Designing a minibinder against flavin prenyltransferase UbiX

The target is flavin prenyltransferase UbiX: MKILIAITGASGMPYAAKLIETFENLNVNYNGIVSTPALKIFRRETENKTALLQKFYSDANMEAPFSSGSSSVDAMVIIPCSMKTLAAIAGGYASNLITRSADVMLKERKKLIIVPRETPLNSIHLENMLKLSNMGAVILPAMPAFYHSPENIEDILNFIAGKVLDVLEIKNNLYRRWGD

The starting binder is: MRDWPNYTKKDKDFVELYLRQNGVRPGDGDKVSPERLAELVDDLVDVFAESDDEDALRELRAFILDVILDYLNR

In silico complex, binder last:
């Protein structure tokens, strides 16, 4: 199974960094895309863990091997997903590699996981999320629960990353489970 | 490239990532106009700047330029 991870210009970059580190620790087969606005936010919010992005494609690179419907990508995760990217996907405006890749996932009925991070939400944001949910995308907002008794920020990050892995059907022990 | 005690390998690697993300490849020295070079430097100064101290900004700009020119001349 080959996964595509996309990082767009929104706060919440520690969630993306955690997911990438988890993919590497679990030896998950993935490619990455990062938008230019996301680079500055990623550097700032992750204390310059930009080494994680060394092999990521630019969202301006329409020549990437996974830009067509003939690619072998099985699932896509957009984490964090900006409201701009959300709106573009919901409107079918596939003008860059991230929005084009998401559009391909939708038309081929492949798993598309969208992790929005925006608070508060307006009705336009909610309508776009509903539209994509109705098209089969999984809307997985960065809204961590606390029933697993988190003790630090890493527990919070692991909860969201763990939920993404659960939707991808990847076994994991990112947060404390049964009998603990 | 100069020795930059106030900047790390991670800082250099970020500059190179930014260049690649903006379509600039190692050795592209003859393909980058002076105007494009100035824009790339200005953008990276904006990304890196943590204060408006004139001496710090001058050093930052010099570091960024040195990394870009080294990259362009590979």

All structures and binding outcomes here are computational predictions, and none has been measured.

1. Q: Does Val47Glu, in the binder's second helix, affect predicted binding?

A: It seems to: binding is predicted to weaken relative to the template, the best design so far, which for now is the starting binder. The substitution trades a small hydrophobic side chain for a charged one. Neither design is placed reliably on the target, so no contact explains the drop. Val47 stays.

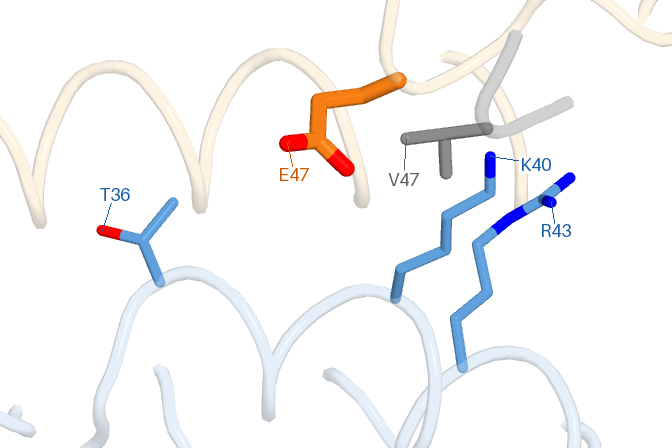
Val47Glu is shown with the old side chain in gray, the new one in orange, and target residues Thr36, Lys40 and Arg43 in blue. Only one of the repeated predictions is pictured each time, with dashes for its possible hydrogen bonds; only those that persist from model to model count as bonds in the text.

2. Q: Would Asp11Tyr, in the binder's first helix, make a stronger or a weaker candidate?

A: Weaker, the prediction suggests. A short acidic side chain becomes a bulky aromatic one, but with both binding arrangements uncertain, the effects of charge and size cannot be separated. The template keeps Asp11.

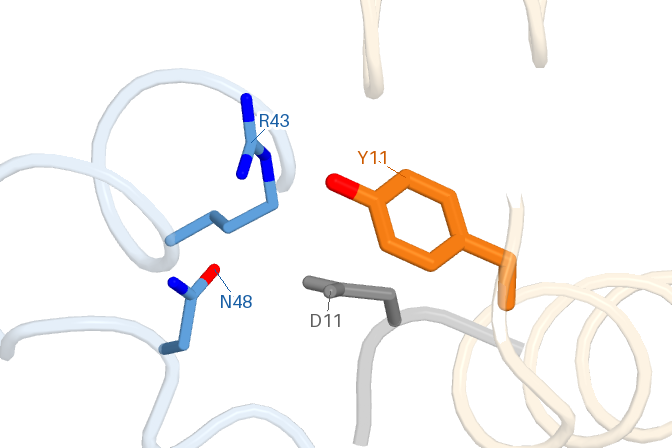
Asp11Tyr is shown with target residues Arg43 and Asn48.

3. Q: Would Phe14Gln, also in the first helix, leave the design binding any differently from the template?

A: Yes, it is predicted to bind more weakly. Polar glutamine lacks the broad hydrophobic face of phenylalanine, which may matter, although neither design docks clearly enough to show how. Phe14 stays.

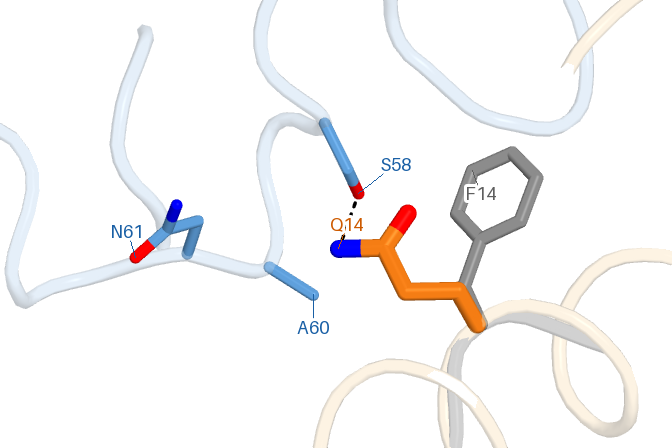
Phe14Gln is shown with target residues Ser58, Ala60 and Asn61, with the old binder laid onto the new pose.

4. Q: Is the Asp11Ile version expected to be a better binder than the template?

A: No, it is modelled as a poorer one, again without dependable contacts to explain why. Both tyrosine and isoleucine fall short of aspartate, so this first-helix position may be ill suited to hydrophobic bulk. The template is unchanged.

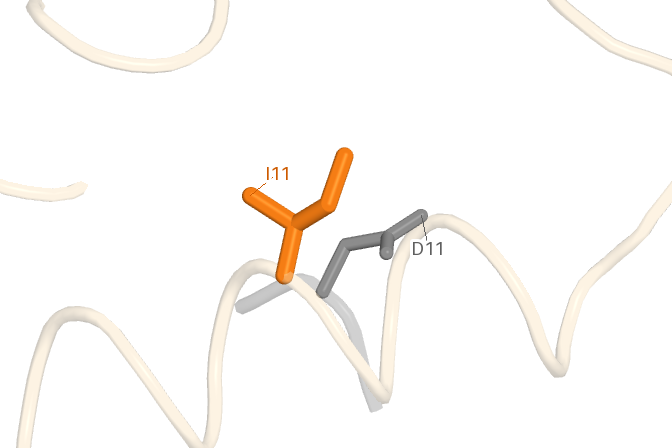
Asp11Ile is shown with the old binder laid onto the new pose and no target residue near enough to draw.

5. Q: Does Phe48Met, in the second helix, affect how the binder holds the target?

A: It seems to: predicted binding improves greatly. The Phe48 design has no well-defined place on the target, whereas this variant does, with Met48 just grazing target Arg43. So slight a contact hardly explains the gain; perhaps flexible methionine fits where the rigid ring hinders docking. Met48 enters the template.

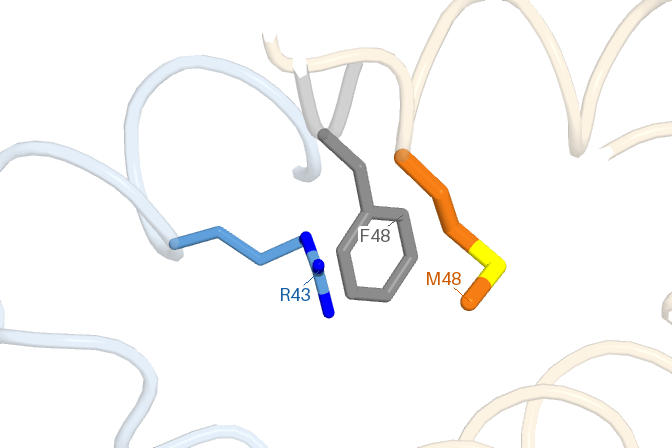
Phe48Met is shown with target residue Arg43.

6. Q: Would Leu17Ile, in the first helix, give a stronger or a weaker candidate?

A: Far weaker, by prediction. The binder's Leu17 rests against target Leu53 and Gln54, and with isoleucine the complex is no longer reliably modelled. These side chains are equal in size, so shape is the likely cause: isoleucine branches next to the backbone, packs differently and is less favorable in a helix. Leu17 stays.

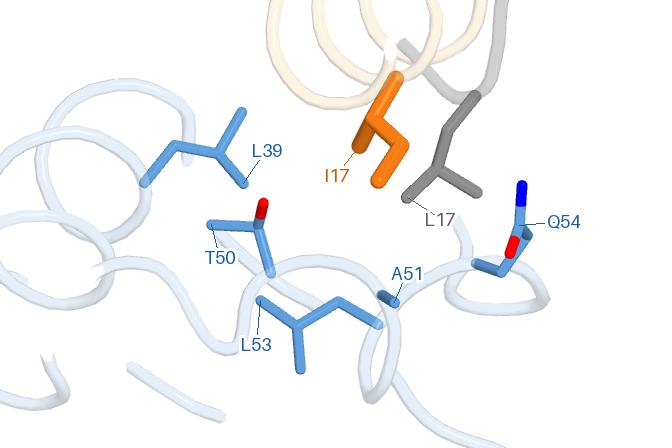
Leu17Ile is shown with target residues Leu39, Thr50, Ala51, Leu53 and Gln54.

7. Q: Would Phe14Arg leave the design binding any differently?

A: Yes, far more weakly in the model. In the template, this first-helix ring lies against target Arg43 and Thr50; the variant finds no convincing placement. Arginine removes the aromatic surface and would bring a positive charge near target Arg43, and either could contribute. Phe14 is kept.

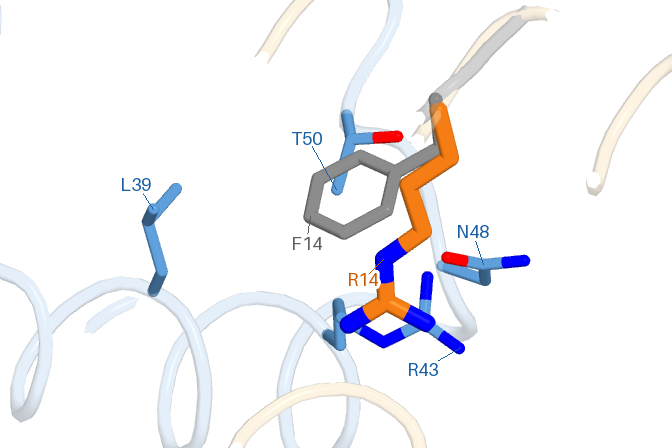
Phe14Arg is shown on the earlier design's pose with target residues Leu39, Arg43, Asn48 and Thr50.

8. Q: Is a version with Gln21Arg, in the first helix, a better predicted binder than the template?

A: No, it is predicted to be far poorer. The binder's Gln21 hydrogen-bonds to the backbone of target Leu53 and leans on target Tyr57, while its own backbone bonds to the target's Ser58 backbone and Asn61. With arginine, the whole arrangement becomes uncertain. A long, charged side chain probably fits this site badly, and Gln21 stays.

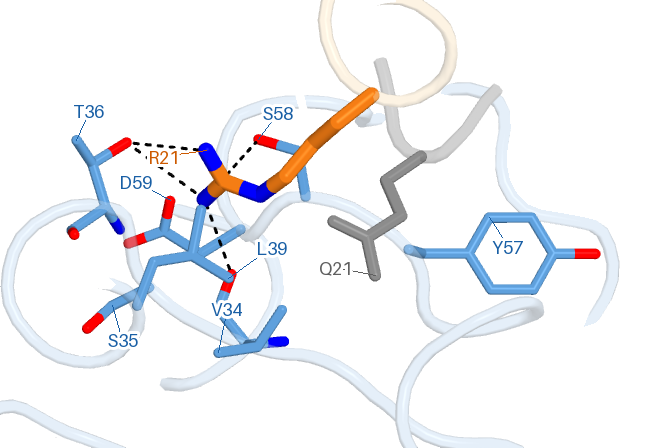
Gln21Arg is shown with target residues including Val34, Leu39, Tyr57 and Ser58.

9. Q: Does Asp46Phe, in the second helix, affect predicted binding?

A: It seems to: modelled binding improves greatly. The binder's Asp46 forms a salt bridge with target Lys40, whereas Phe46 packs against target Thr36 and Lys40. The backbones of binder Phe46 and Ala49 also gain hydrogen bonds to that lysine, although binder Tyr18 loses one to target Thr36. Ring packing and backbone bonds plausibly outweigh the salt bridge, which may be worth little in water. Phe46 joins Met48 in the template.

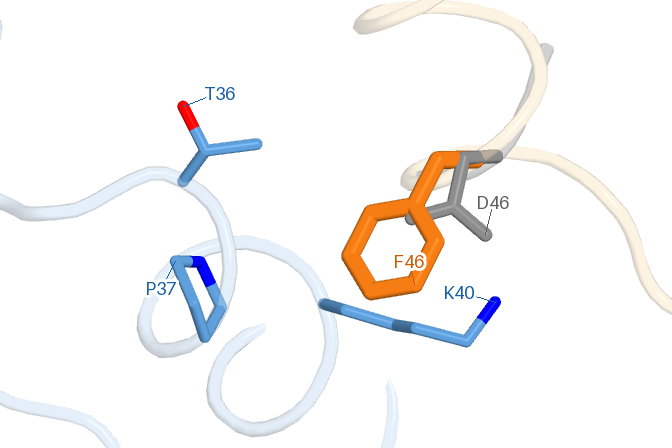
Asp46Phe is shown with target residues Thr36, Pro37 and Lys40.

10. Q: Would Lys10Glu, in the first helix, make a stronger or a weaker candidate?

A: Neither; the predictions are about equivalent. The binder's Lys10 touches target Asn48 and hydrogen-bonds to its backbone, while glutamate makes no lasting contact. Since even reversing the charge changes little, these interactions appear dispensable. The template keeps Lys10.

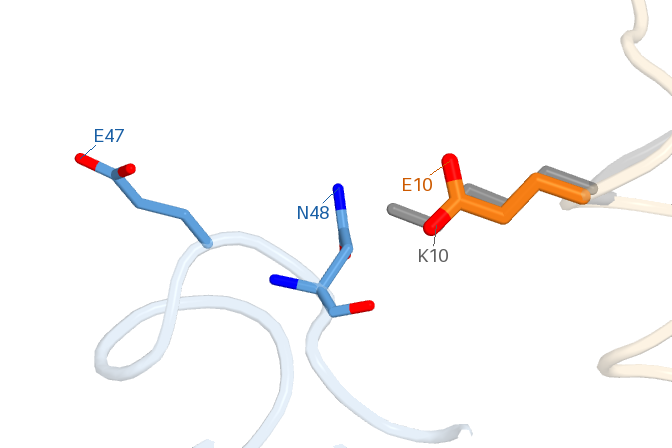
Lys10Glu is shown with target residues Glu47 and Asn48.

11. Q: Would Gln21Gly leave the design binding any differently from the template?

A: Yes, it is expected to bind more weakly. Glycine keeps the backbone hydrogen bonds to target Ser58 and Asn61, but gives up the side-chain bond to target Leu53 and the packing against target Phe56 and Tyr57. Binder Leu17 also loses touch with target Thr50, as does binder Asp43 with target Thr36. The site seems to need filling, and glycine may loosen the helix too. The variant is set aside.

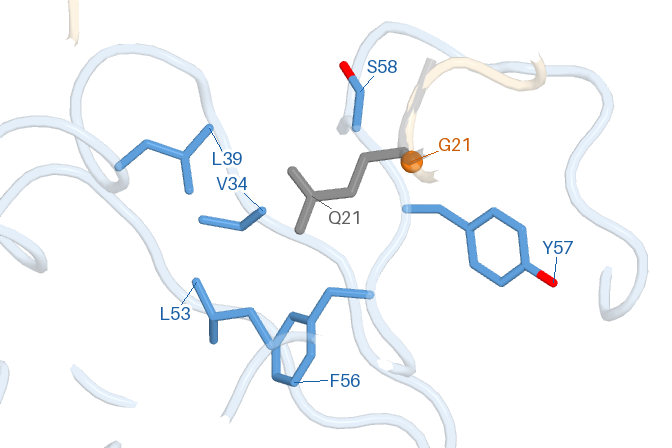
Gln21Gly is shown with target residues Val34, Leu39, Leu53, Phe56, Tyr57 and Ser58.

12. Q: Is a version with Asn22Glu, in the first helix, expected to bind better than the template?

A: No, it is computed to be a poorer binder. Both residues hydrogen-bond to target Ser58, and glutamate even adds packing against it, so the contacts do not explain the loss. The added charge or length may carry a cost. Asn22 stays.

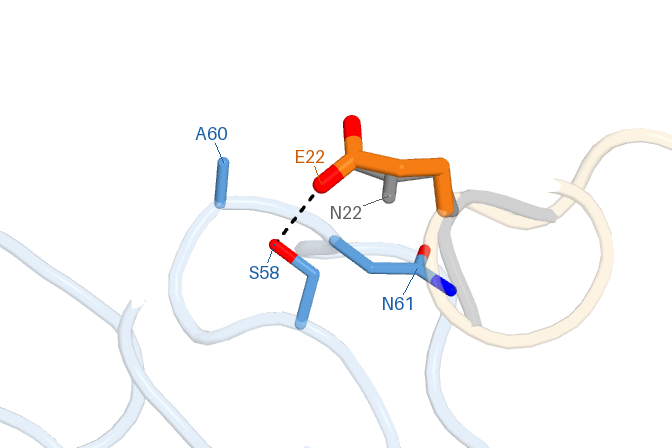
Asn22Glu is shown with target residues Ser58, Ala60 and Asn61.

13. Q: Does Phe14Val affect how the binder holds the target?

A: It seems to: predicted binding weakens greatly. The binder's Phe14 now spans target Leu39, Arg43 and Thr50, whereas the valine variant cannot be placed with any certainty. Valine is hydrophobic but probably too short to cover this patch. With glutamine and arginine also faring worse, the broad ring appears to be what counts. Phe14 stays.

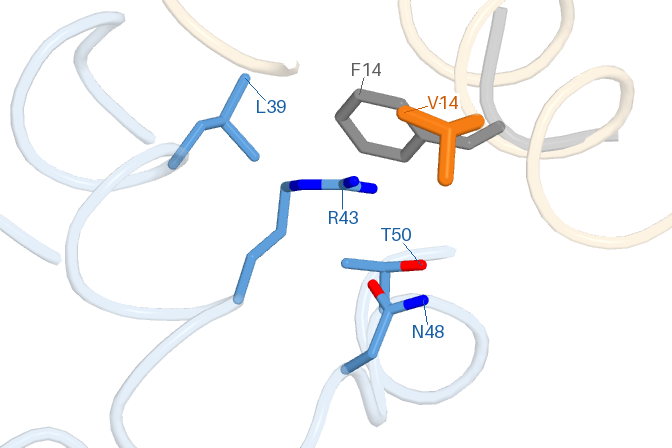
Phe14Val is shown on the earlier design's pose with target residues Leu39, Arg43, Asn48 and Thr50.

14. Q: Would Gln21Met make a stronger or a weaker candidate?

A: Stronger, the prediction suggests. Methionine forfeits glutamine's hydrogen bond to the target Leu53 backbone, and binder Leu17 loses contact with target Thr50. However, Met21 keeps both of its own backbone bonds and the packing against target Phe56 and Tyr57, and now also nestles against target Val34, Leu39, Leu53 and Ser58. A flexible nonpolar chain probably suits this largely hydrophobic pocket better than polar glutamine, charged arginine or tiny glycine. Met21 enters the template.

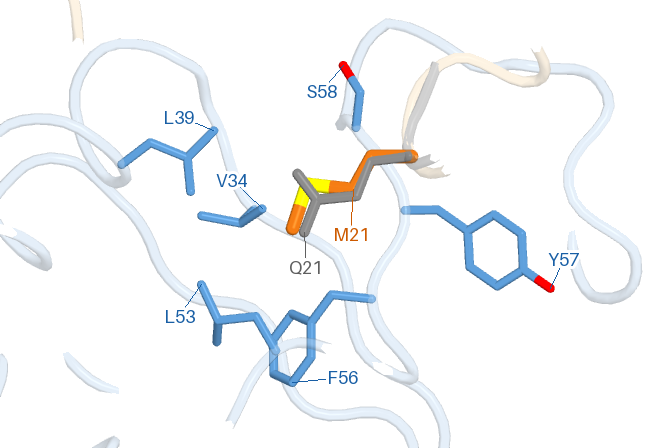
Gln21Met is shown with target residues Val34, Leu39, Leu53, Phe56, Tyr57 and Ser58.

15. Q: Would Lys10Val leave the design binding any differently from the template?

A: No, predicted binding is essentially the same. Valine only brushes target Asn48 and lacks lysine's hydrogen bond to its backbone. Elsewhere, binder Asp11 gains a salt bridge with target Arg43, while binder Asp43 loses contact with target Thr36. These shifts may offset one another or simply matter little. Lys10 stays.

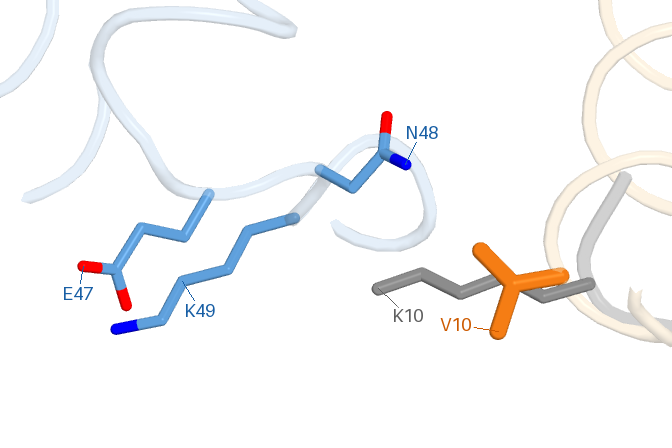
Lys10Val is shown with target residues Glu47, Asn48 and Lys49.

The best design overall carries Gln21Met, Asp46Phe and Phe48Met. Its interface is confidently modelled, and it is predicted to bind far better than the starting binder.

Its sequence is: MRDWPNYTKKDKDFVELYLRMNGVRPGDGDKVSPERLAELVDDLVFVMAESDDEDALRELRAFILDVILDYLNR

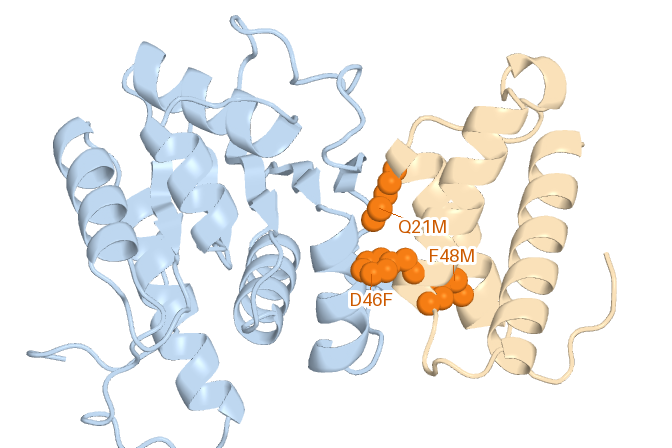
The whole final complex is shown with the target in pale blue, the binder in pale orange, and the side chains that differ from the start as orange spheres.

The predictions favor a binder that presents well-fitted nonpolar side chains from two helices. On the first, they favor an aromatic ring at position 14 against target Leu39, Arg43 and Thr50, leucine at 17 against target Leu53 and Gln54, and methionine at 21 in the pocket lined by target Val34, Leu39, Leu53, Phe56 and Tyr57. Next to it, neutral Asn22 suits target Ser58. On the second helix, they favor phenylalanine at 46 against target Thr36 and Lys40, valine at 47 against target Leu39, and flexible methionine at 48 beside target Arg43. Hydrogen bonds from the binder's backbone to target Lys40, Ser58 and Asn61 accompany this packing, while binder position 10 tolerates lysine, glutamate or valine.

The same predictions argue against losing the ring at binder position 14, branching near the backbone at 17, arginine or glycine at 21, and phenylalanine at 48. They also disfavor acidic side chains at 22 and 46 and, on evidence from uncertain complexes, glutamate at 47 and hydrophobic bulk at 11.